The starting design is a 78-residue helical minibinder that sits against the DNA-binding domain of a methylated-DNA-[protein]-cysteine S-methyltransferase from the Microgenomates group.

Target: MLFQKIYNIVRFIPEGKVLTYKAIASHLGLKDIRLIGYALHGNPDTDNIPCHRVVKSDGSLAKGFAYGGPGIQKQLLQQENVNFDHEGKINLLKYLWEIPKEQSS

Starting design: QRDLSEAEEIIEEVLEASGNSPVAMFNLFRYIAEAGDFLLLEFLYRAFERVARERGGEQREHFERAKRLYEEVMRRLQ

Predicted structure:
Amino acid sequence: MLFQKIYNIVRFIPEGKVLTYKAIASHLGLKDIRLIGYALHGNPDTDNIPCHRVVKSDGSLAKGFAYGGPGIQKQLLQQENVNFDHEGKINLLKYLWEIPKEQSS
Amino acid sequence: QRDLSEAEEIIEEVLEASGNSPVAMFNLFRYIAEAGDFLLLEFLYRAFERVARERGGEQREHFERAKRLYEEVMRRLQ
């Protein structure tokens, strides 16, 4: 099921790193990036699926972060030593995680 | 018997995986409302209302929060 493919990617984002909704959608061949947000905001298992590590492509946080909004997401990321600039954005050059790939066929 | 959109399919999959958790349904409802996808919001609203009617209790409490948000969103569209 598609949501499981999304969660399997998110599960492996390392502490102190982030991924973008767009990168997940691109990895799965999805045209509609909103599907990633829909799957993550319905997440029943936040202890094992670190959805707080998924951010927007400009490094900003989504308004609708589950479990308390962007303030909680920011706090969780700061506890993982992810820094925010004065505009509230994350430097993706420093913190973006690259999804591991098997060799292309 | 109409075909579901990709978004409607993933909504159903996620909700089914959570056992229609009232927290999960409300979090998703709020996110869709903020995204402005009002057709999808109505789809989830109907599912939430049905489950709340069937279960009562905590499900109904979360649905009442969703209903107030839905009414606010619809009012702003006028």

The binder's first helix lies across the target's N-terminal residues and the helix bearing L35 and Y38. Its second helix meets target Y38 and H41, and the following loop uses D37 to form a salt bridge with target R34 and a hydrogen bond to Y38. All structures and effects here are computed, not measured, with each effect resting on a model's assessment of the interface.

## Design 1: position 11

What does I11->R do in the binder's first helix?

Result: The swap is predicted to be damaging. I11 only grazes target Y38, yet with arginine the model cannot place the binder confidently. So light a contact explains little; perhaps isoleucine supports the binder's own packing in a way a charged side chain cannot.

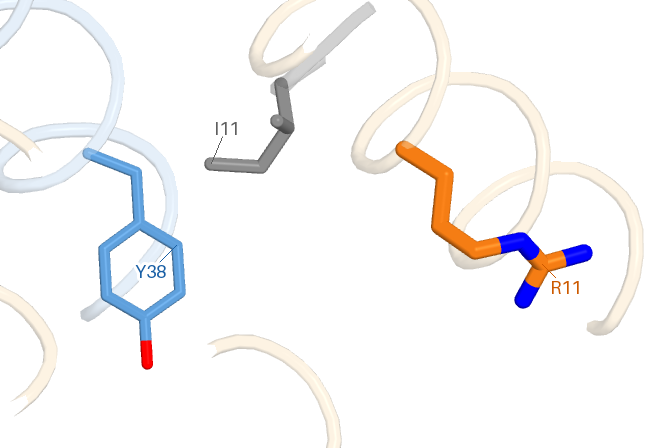
I11->R laid onto the earlier pose beside target Y38, with the old side chain gray, the new one orange and target residues blue. Throughout, dashed lines are the polar contacts of just the one model drawn; the description keeps to bonds found in a majority of the models.

## Design 2: positions 17 and 27

How does the binder respond to A17->E/N27->I?

Result: It is much less likely to bind, by the model. Binder A17 rests against target F3, while N27 on the second helix brushes target H41 and Y67. The variant has no reliable pose. A carboxylate may be unwelcome beside the F3 ring, but either swap could be responsible.

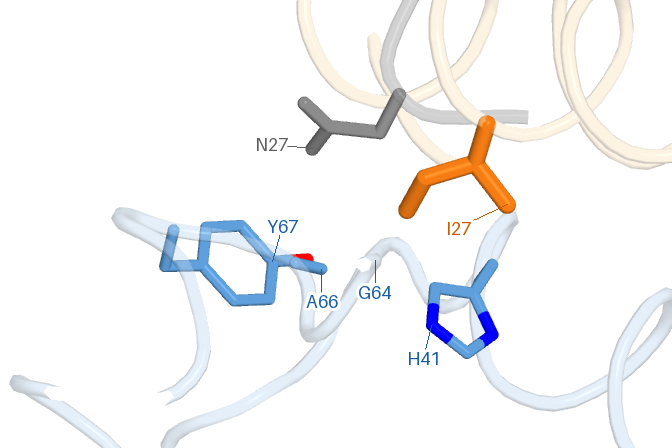
N27->I laid onto the earlier pose, with target H41, G64, A66 and Y67.

## Design 3: positions 7 and 32

What follows from A7->E/I32->Y, on the first and second helices?

Result: The predicted effect is strongly negative. Both original residues lie against target Y38, and both replacements are larger and more polar. Crowding around that ring could explain why no dependable complex emerges, though the swaps cannot be judged separately.

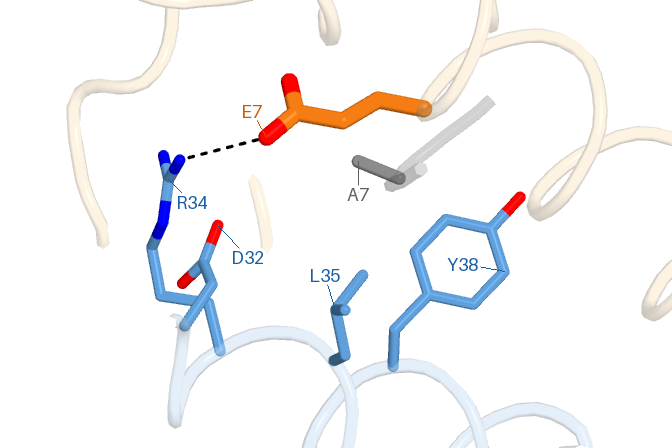
A7->E near target D32, R34, L35 and Y38.

## Design 4: positions 28 and 37

What happens with L28->N/D37->N?

Result: The pair is predicted to be very damaging. Binder L28 offers a nonpolar surface to target Y38 and H41, and D37 pairs with target R34. The asparagines make the first site polar and remove the charge from the second. Either change might account for the model losing confidence in the pose.

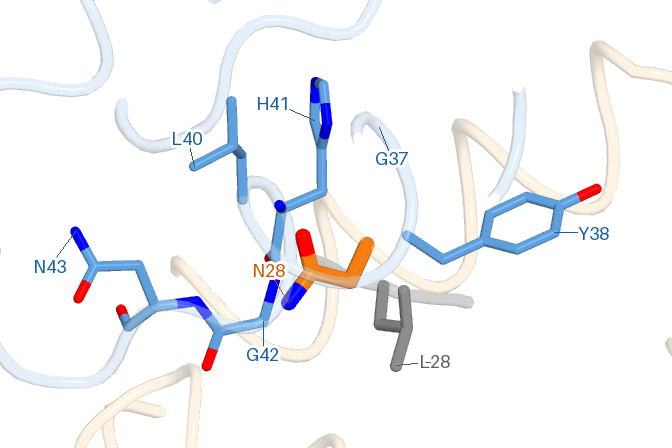
L28->N laid onto the earlier pose, with target G37, Y38, H41 and G42 among the residues shown.

## Design 5: positions 6 and 7

How does the first helix take E6->K/A7->M?

Result: By the model, binding becomes far less likely. Binder E6 touches target L35 and A7 touches Y38; after the swaps, the placement is uncertain. Lysine may be repelled by nearby target R34, or methionine may be too bulky. Both larger residues tried at position 7 fare badly, but neither is tested alone.

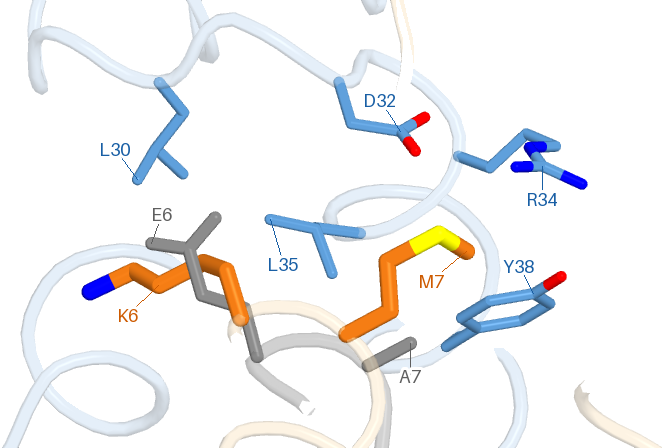
E6->K/A7->M near target D32, R34, L35 and Y38.

## Design 6: position 28

What does L28->A do in the second helix?

Result: The predicted effect is strongly positive, and this becomes the working design. Where leucine presses on target Y38 and H41, alanine only skims them and G42.

Contacts shift elsewhere too. Binder R2 gains a salt bridge with target D32, though it also nears the like-charged R34, and binder E13 reaches target L2. Binder E6, A7 and I10 lose their contacts with L35, Y38 and L2, respectively. A plausible reading is that a small side chain lets the helices settle differently.

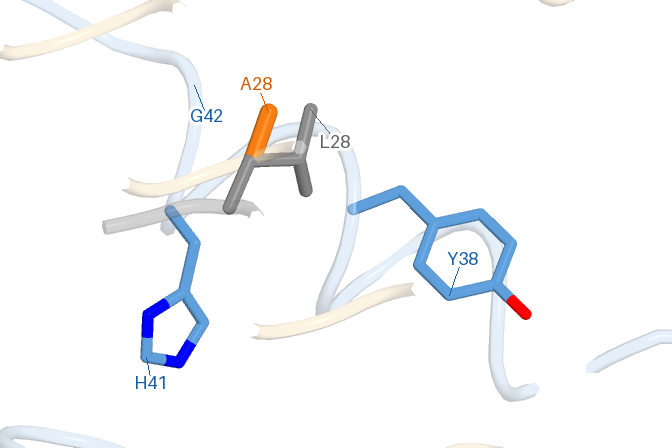
L28->A facing target Y38, H41 and G42.

## Design 7: positions 2 and 27

With A28 in place, what comes of R2->L/N27->H?

Result: This design is predicted to be much less likely to bind. Leucine cannot keep binder R2's salt bridge to target D32, and histidine puts a ring where N27 lightly meets target H41. No trustworthy pose remains. The lost charge pair is a possible cause, but position 27 may contribute.

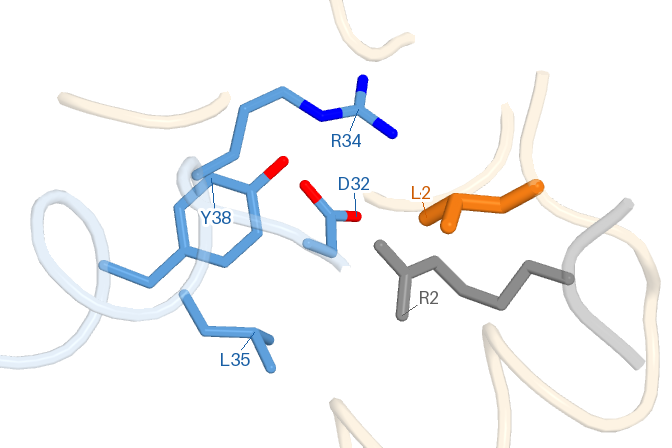
R2->L near target D32, R34, L35 and Y38.

## Design 8: positions 16 and 31

What is the effect of E16->Y/Y31->V?

Result: The model predicts severe damage. In the working design, E16 on the first helix touches target M1, and Y31 on the second covers target G37, Y38 and H41. The variant cannot be docked with confidence. It gains a bulky ring at one site and, at the other, a branched residue that helices tend to disfavor; their effects cannot be separated.

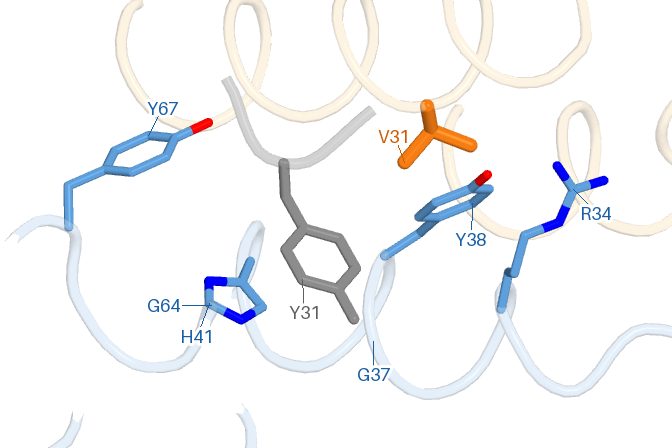
Y31->V laid onto the earlier pose, with target G37, Y38 and H41 among the residues shown.

## Design 9: position 27

How does N27->A fare?

Result: The predicted effect is negative. Alanine keeps asparagine's glancing contact with target H41 and adds another with A66, so the contacts do not explain the decline. Since the designs with isoleucine or histidine here also do poorly, albeit with other swaps, a modest polar amide may suit this spot.

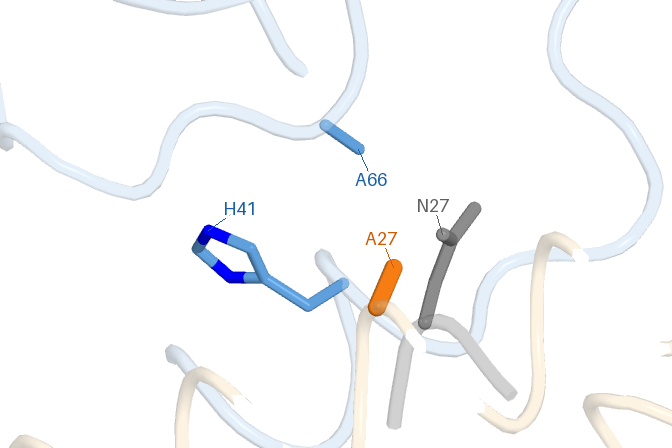
N27->A beside target H41 and A66.

## Design 10: positions 21 and 38

What do S21->H/F38->Y bring to the binder's first connecting loop and third helix?

Result: Together they are predicted to be advantageous, and both join the working design. Binder H21 meets target P44 as serine does, now with a ring that may fit well against proline. Binder position 38 has no consistent target contact before or after. Nearby, binder S18 settles against target G42 and hydrogen-bonds to its backbone, while binder A24 leaves P44. The visible changes cluster around the loop, but the credit belongs to the pair.

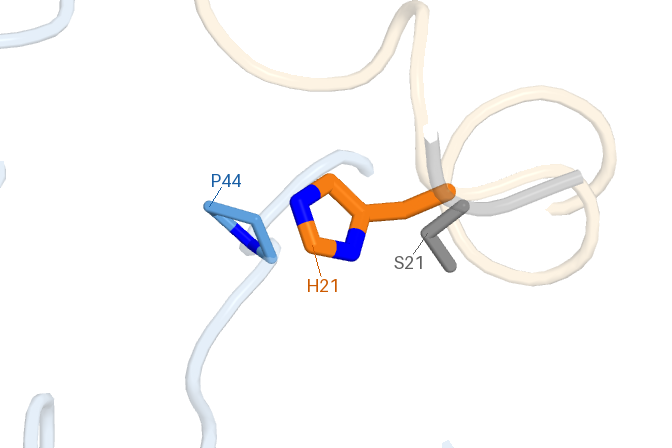
S21->H beside target P44.

## Design 11: positions 31 and 51

What happens with Y31->A/V51->L, in the second and third helices?

Result: The binder is more likely to bind, by the model, and both swaps are carried forward. Alanine gives up tyrosine's contacts with target G37 and Y38 but keeps H41, which binder N27 now meets more fully. Position 51 makes no lasting target contact either way. Binder E13 loses a hydrogen bond to the target M1 backbone, and S18 loses its packing against G42.

Less bulk may let the second helix sit better, and alanine favors helices more than the valine tried earlier. L51 could also help from within the binder.

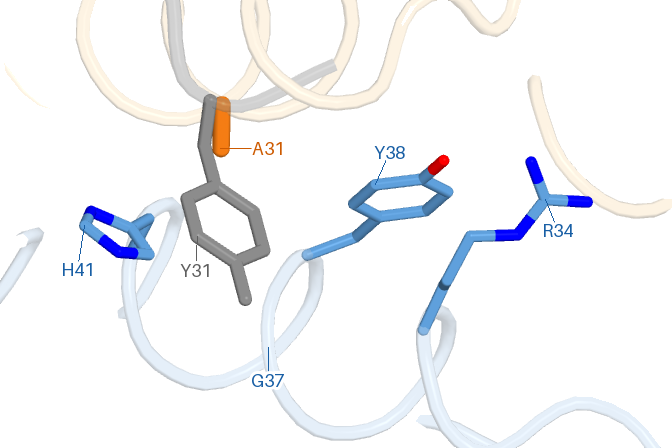
Y31->A near target R34, G37, Y38 and H41.

## Design 12: positions 32 and 35

How does the second helix take I32->V/A35->M?

Result: The pair is predicted to be tolerated, with little change, so the working design stays as it is. Both positions keep their contact with target Y38, and methionine also reaches R34. Binder S18 regains its packing on target G42, and binder D37 no longer sits near the like-charged target D32. These apparent gains bring no clear benefit, though the two swaps might offset each other.

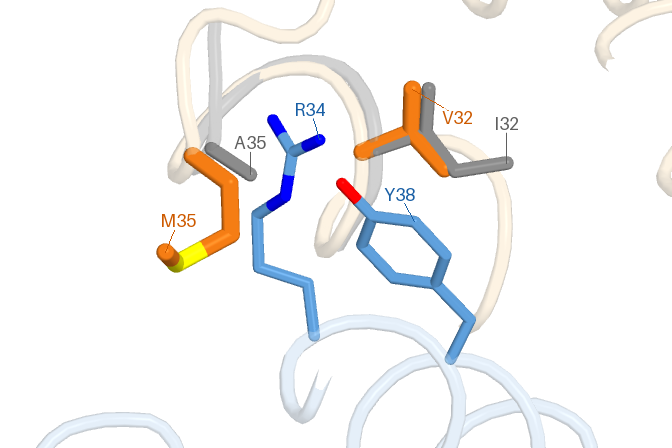
I32->V/A35->M beside target R34 and Y38.

## Design 13: positions 13 and 32

What comes of E13->F/I32->V?

Result: The predicted effect is sharply negative, with no credible pose. Binder E13 lies against target M1, L2 and F3 and hydrogen-bonds to the backbone of L2 and F3. A carboxylate suits the exposed NH groups at the start of a helix, and phenylalanine cannot replace those bonds. I32->V, which trims a contact with target Y38, is less suspect because it appears in the tolerated pair.

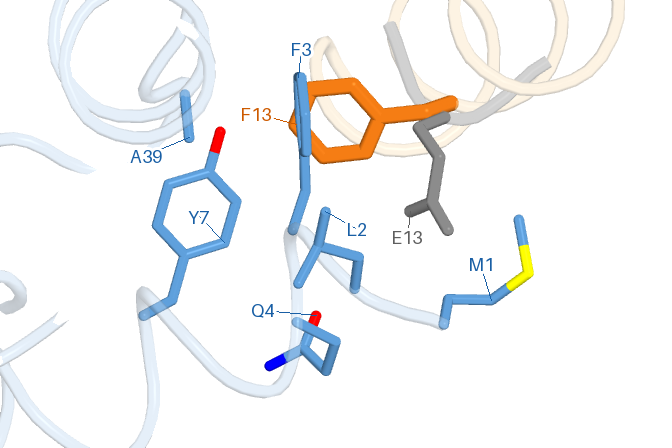
E13->F laid onto the earlier pose, with target M1, L2 and F3 among the residues shown.

## Design 14: tryptophan at 13, valine at 32

What about E13->W/I32->V?

Result: Predicted binding is far less likely, and the pose is again unresolved. Tryptophan can donate a hydrogen bond, but the target backbone at L2 and F3 probably needs an acceptor such as glutamate. The large ring may crowd the site as well. Valine is present again, so its role is not excluded.

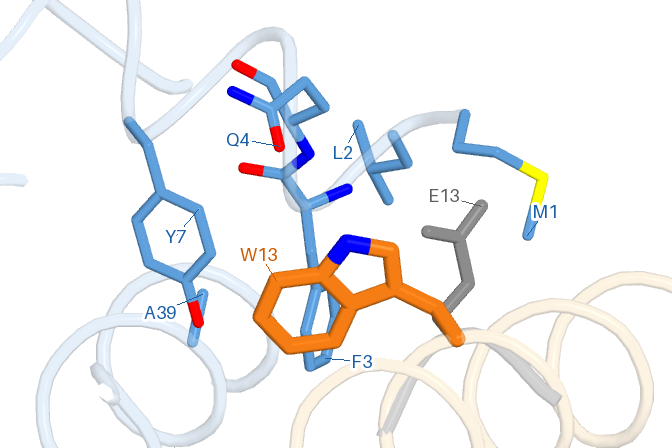
E13->W laid onto the earlier pose, near target residues including M1, L2 and F3.

## Design 15: positions 13 and 35

How does E13->F/A35->W fare?

Result: This combination is predicted to be highly damaging. The model finds no convincing placement, even with binder I32 intact. Tryptophan may be too large where A35 meets target Y38. Still, every design with an aromatic residue at 13 loses its pose, which points to the missing glutamate as the shared cause.

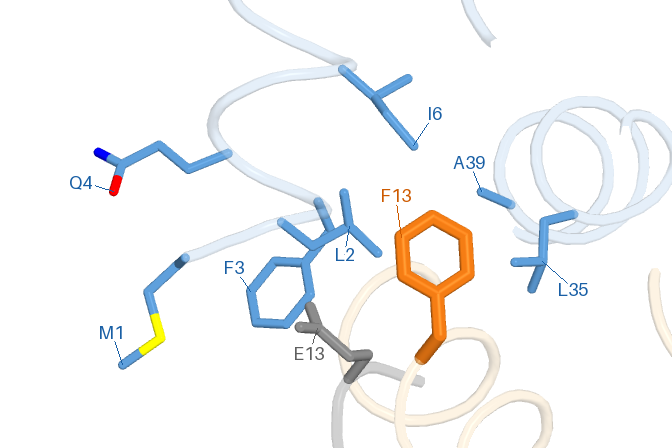
E13->F near target residues including M1, L2, F3 and L35.

## Design 16: position 14

What does V14->I do in the first helix?

Result: The swap is predicted to be tolerated, with essentially no change, and the working design keeps valine. Both residues rest on target F3, suggesting that this nonpolar contact has room for an extra carbon but gains little from it.

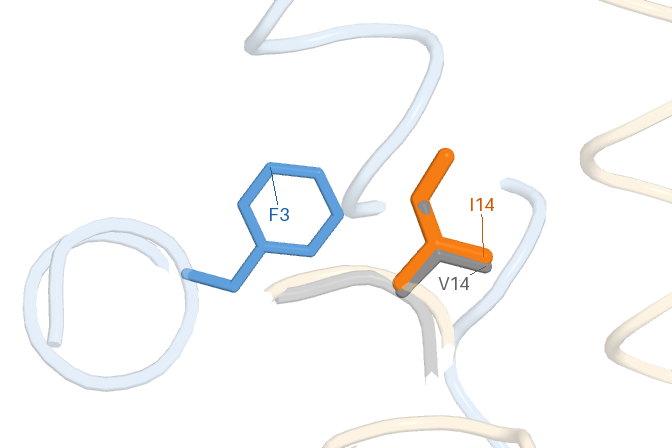
V14->I beside target F3.

## What this target wants

The best design overall is design 11, carrying S21->H/L28->A/Y31->A/F38->Y/V51->L. It has a confidently modelled interface and is predicted to be far more likely to bind than the start.

Final design: QRDLSEAEEIIEEVLEASGNHPVAMFNAFRAIAEAGDYLLLEFLYRAFERLARERGGEQREHFERAKRLYEEVMRRLQ

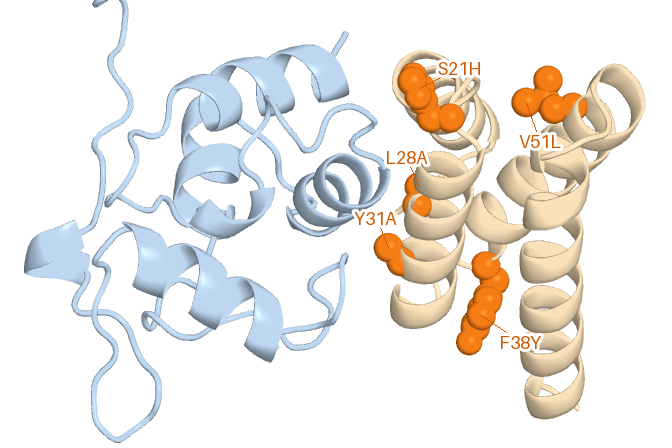
The final complex, with the target pale blue, the binder pale orange and side chains that differ from the start as orange spheres.

The predictions favor small side chains where the binder's second helix faces target Y38 and H41. Alanine at 28 has the clearest support, since it brings a large gain alone; alanine at 31 helps as part of a pair. Binder I32, A35 and L40 supply nonpolar contact with Y38, and N27 is preferred to alanine beside H41.

Around that patch, the modelled interface relies on matched polar groups: binder E13 at the backbone of target L2 and F3, D37 at R34 and Y38, R2 at D32, and S18 at the backbone of G42. Valine or isoleucine at binder 14 suits target F3, and histidine at 21, introduced with F38->Y, sits against P44.

The predictions argue against arginine at binder 11 and aromatic residues at 13. With less certainty, because those swaps come in pairs, they also discourage larger residues at 7, very bulky ones at 32 or 35, and removing the charge from R2 or D37.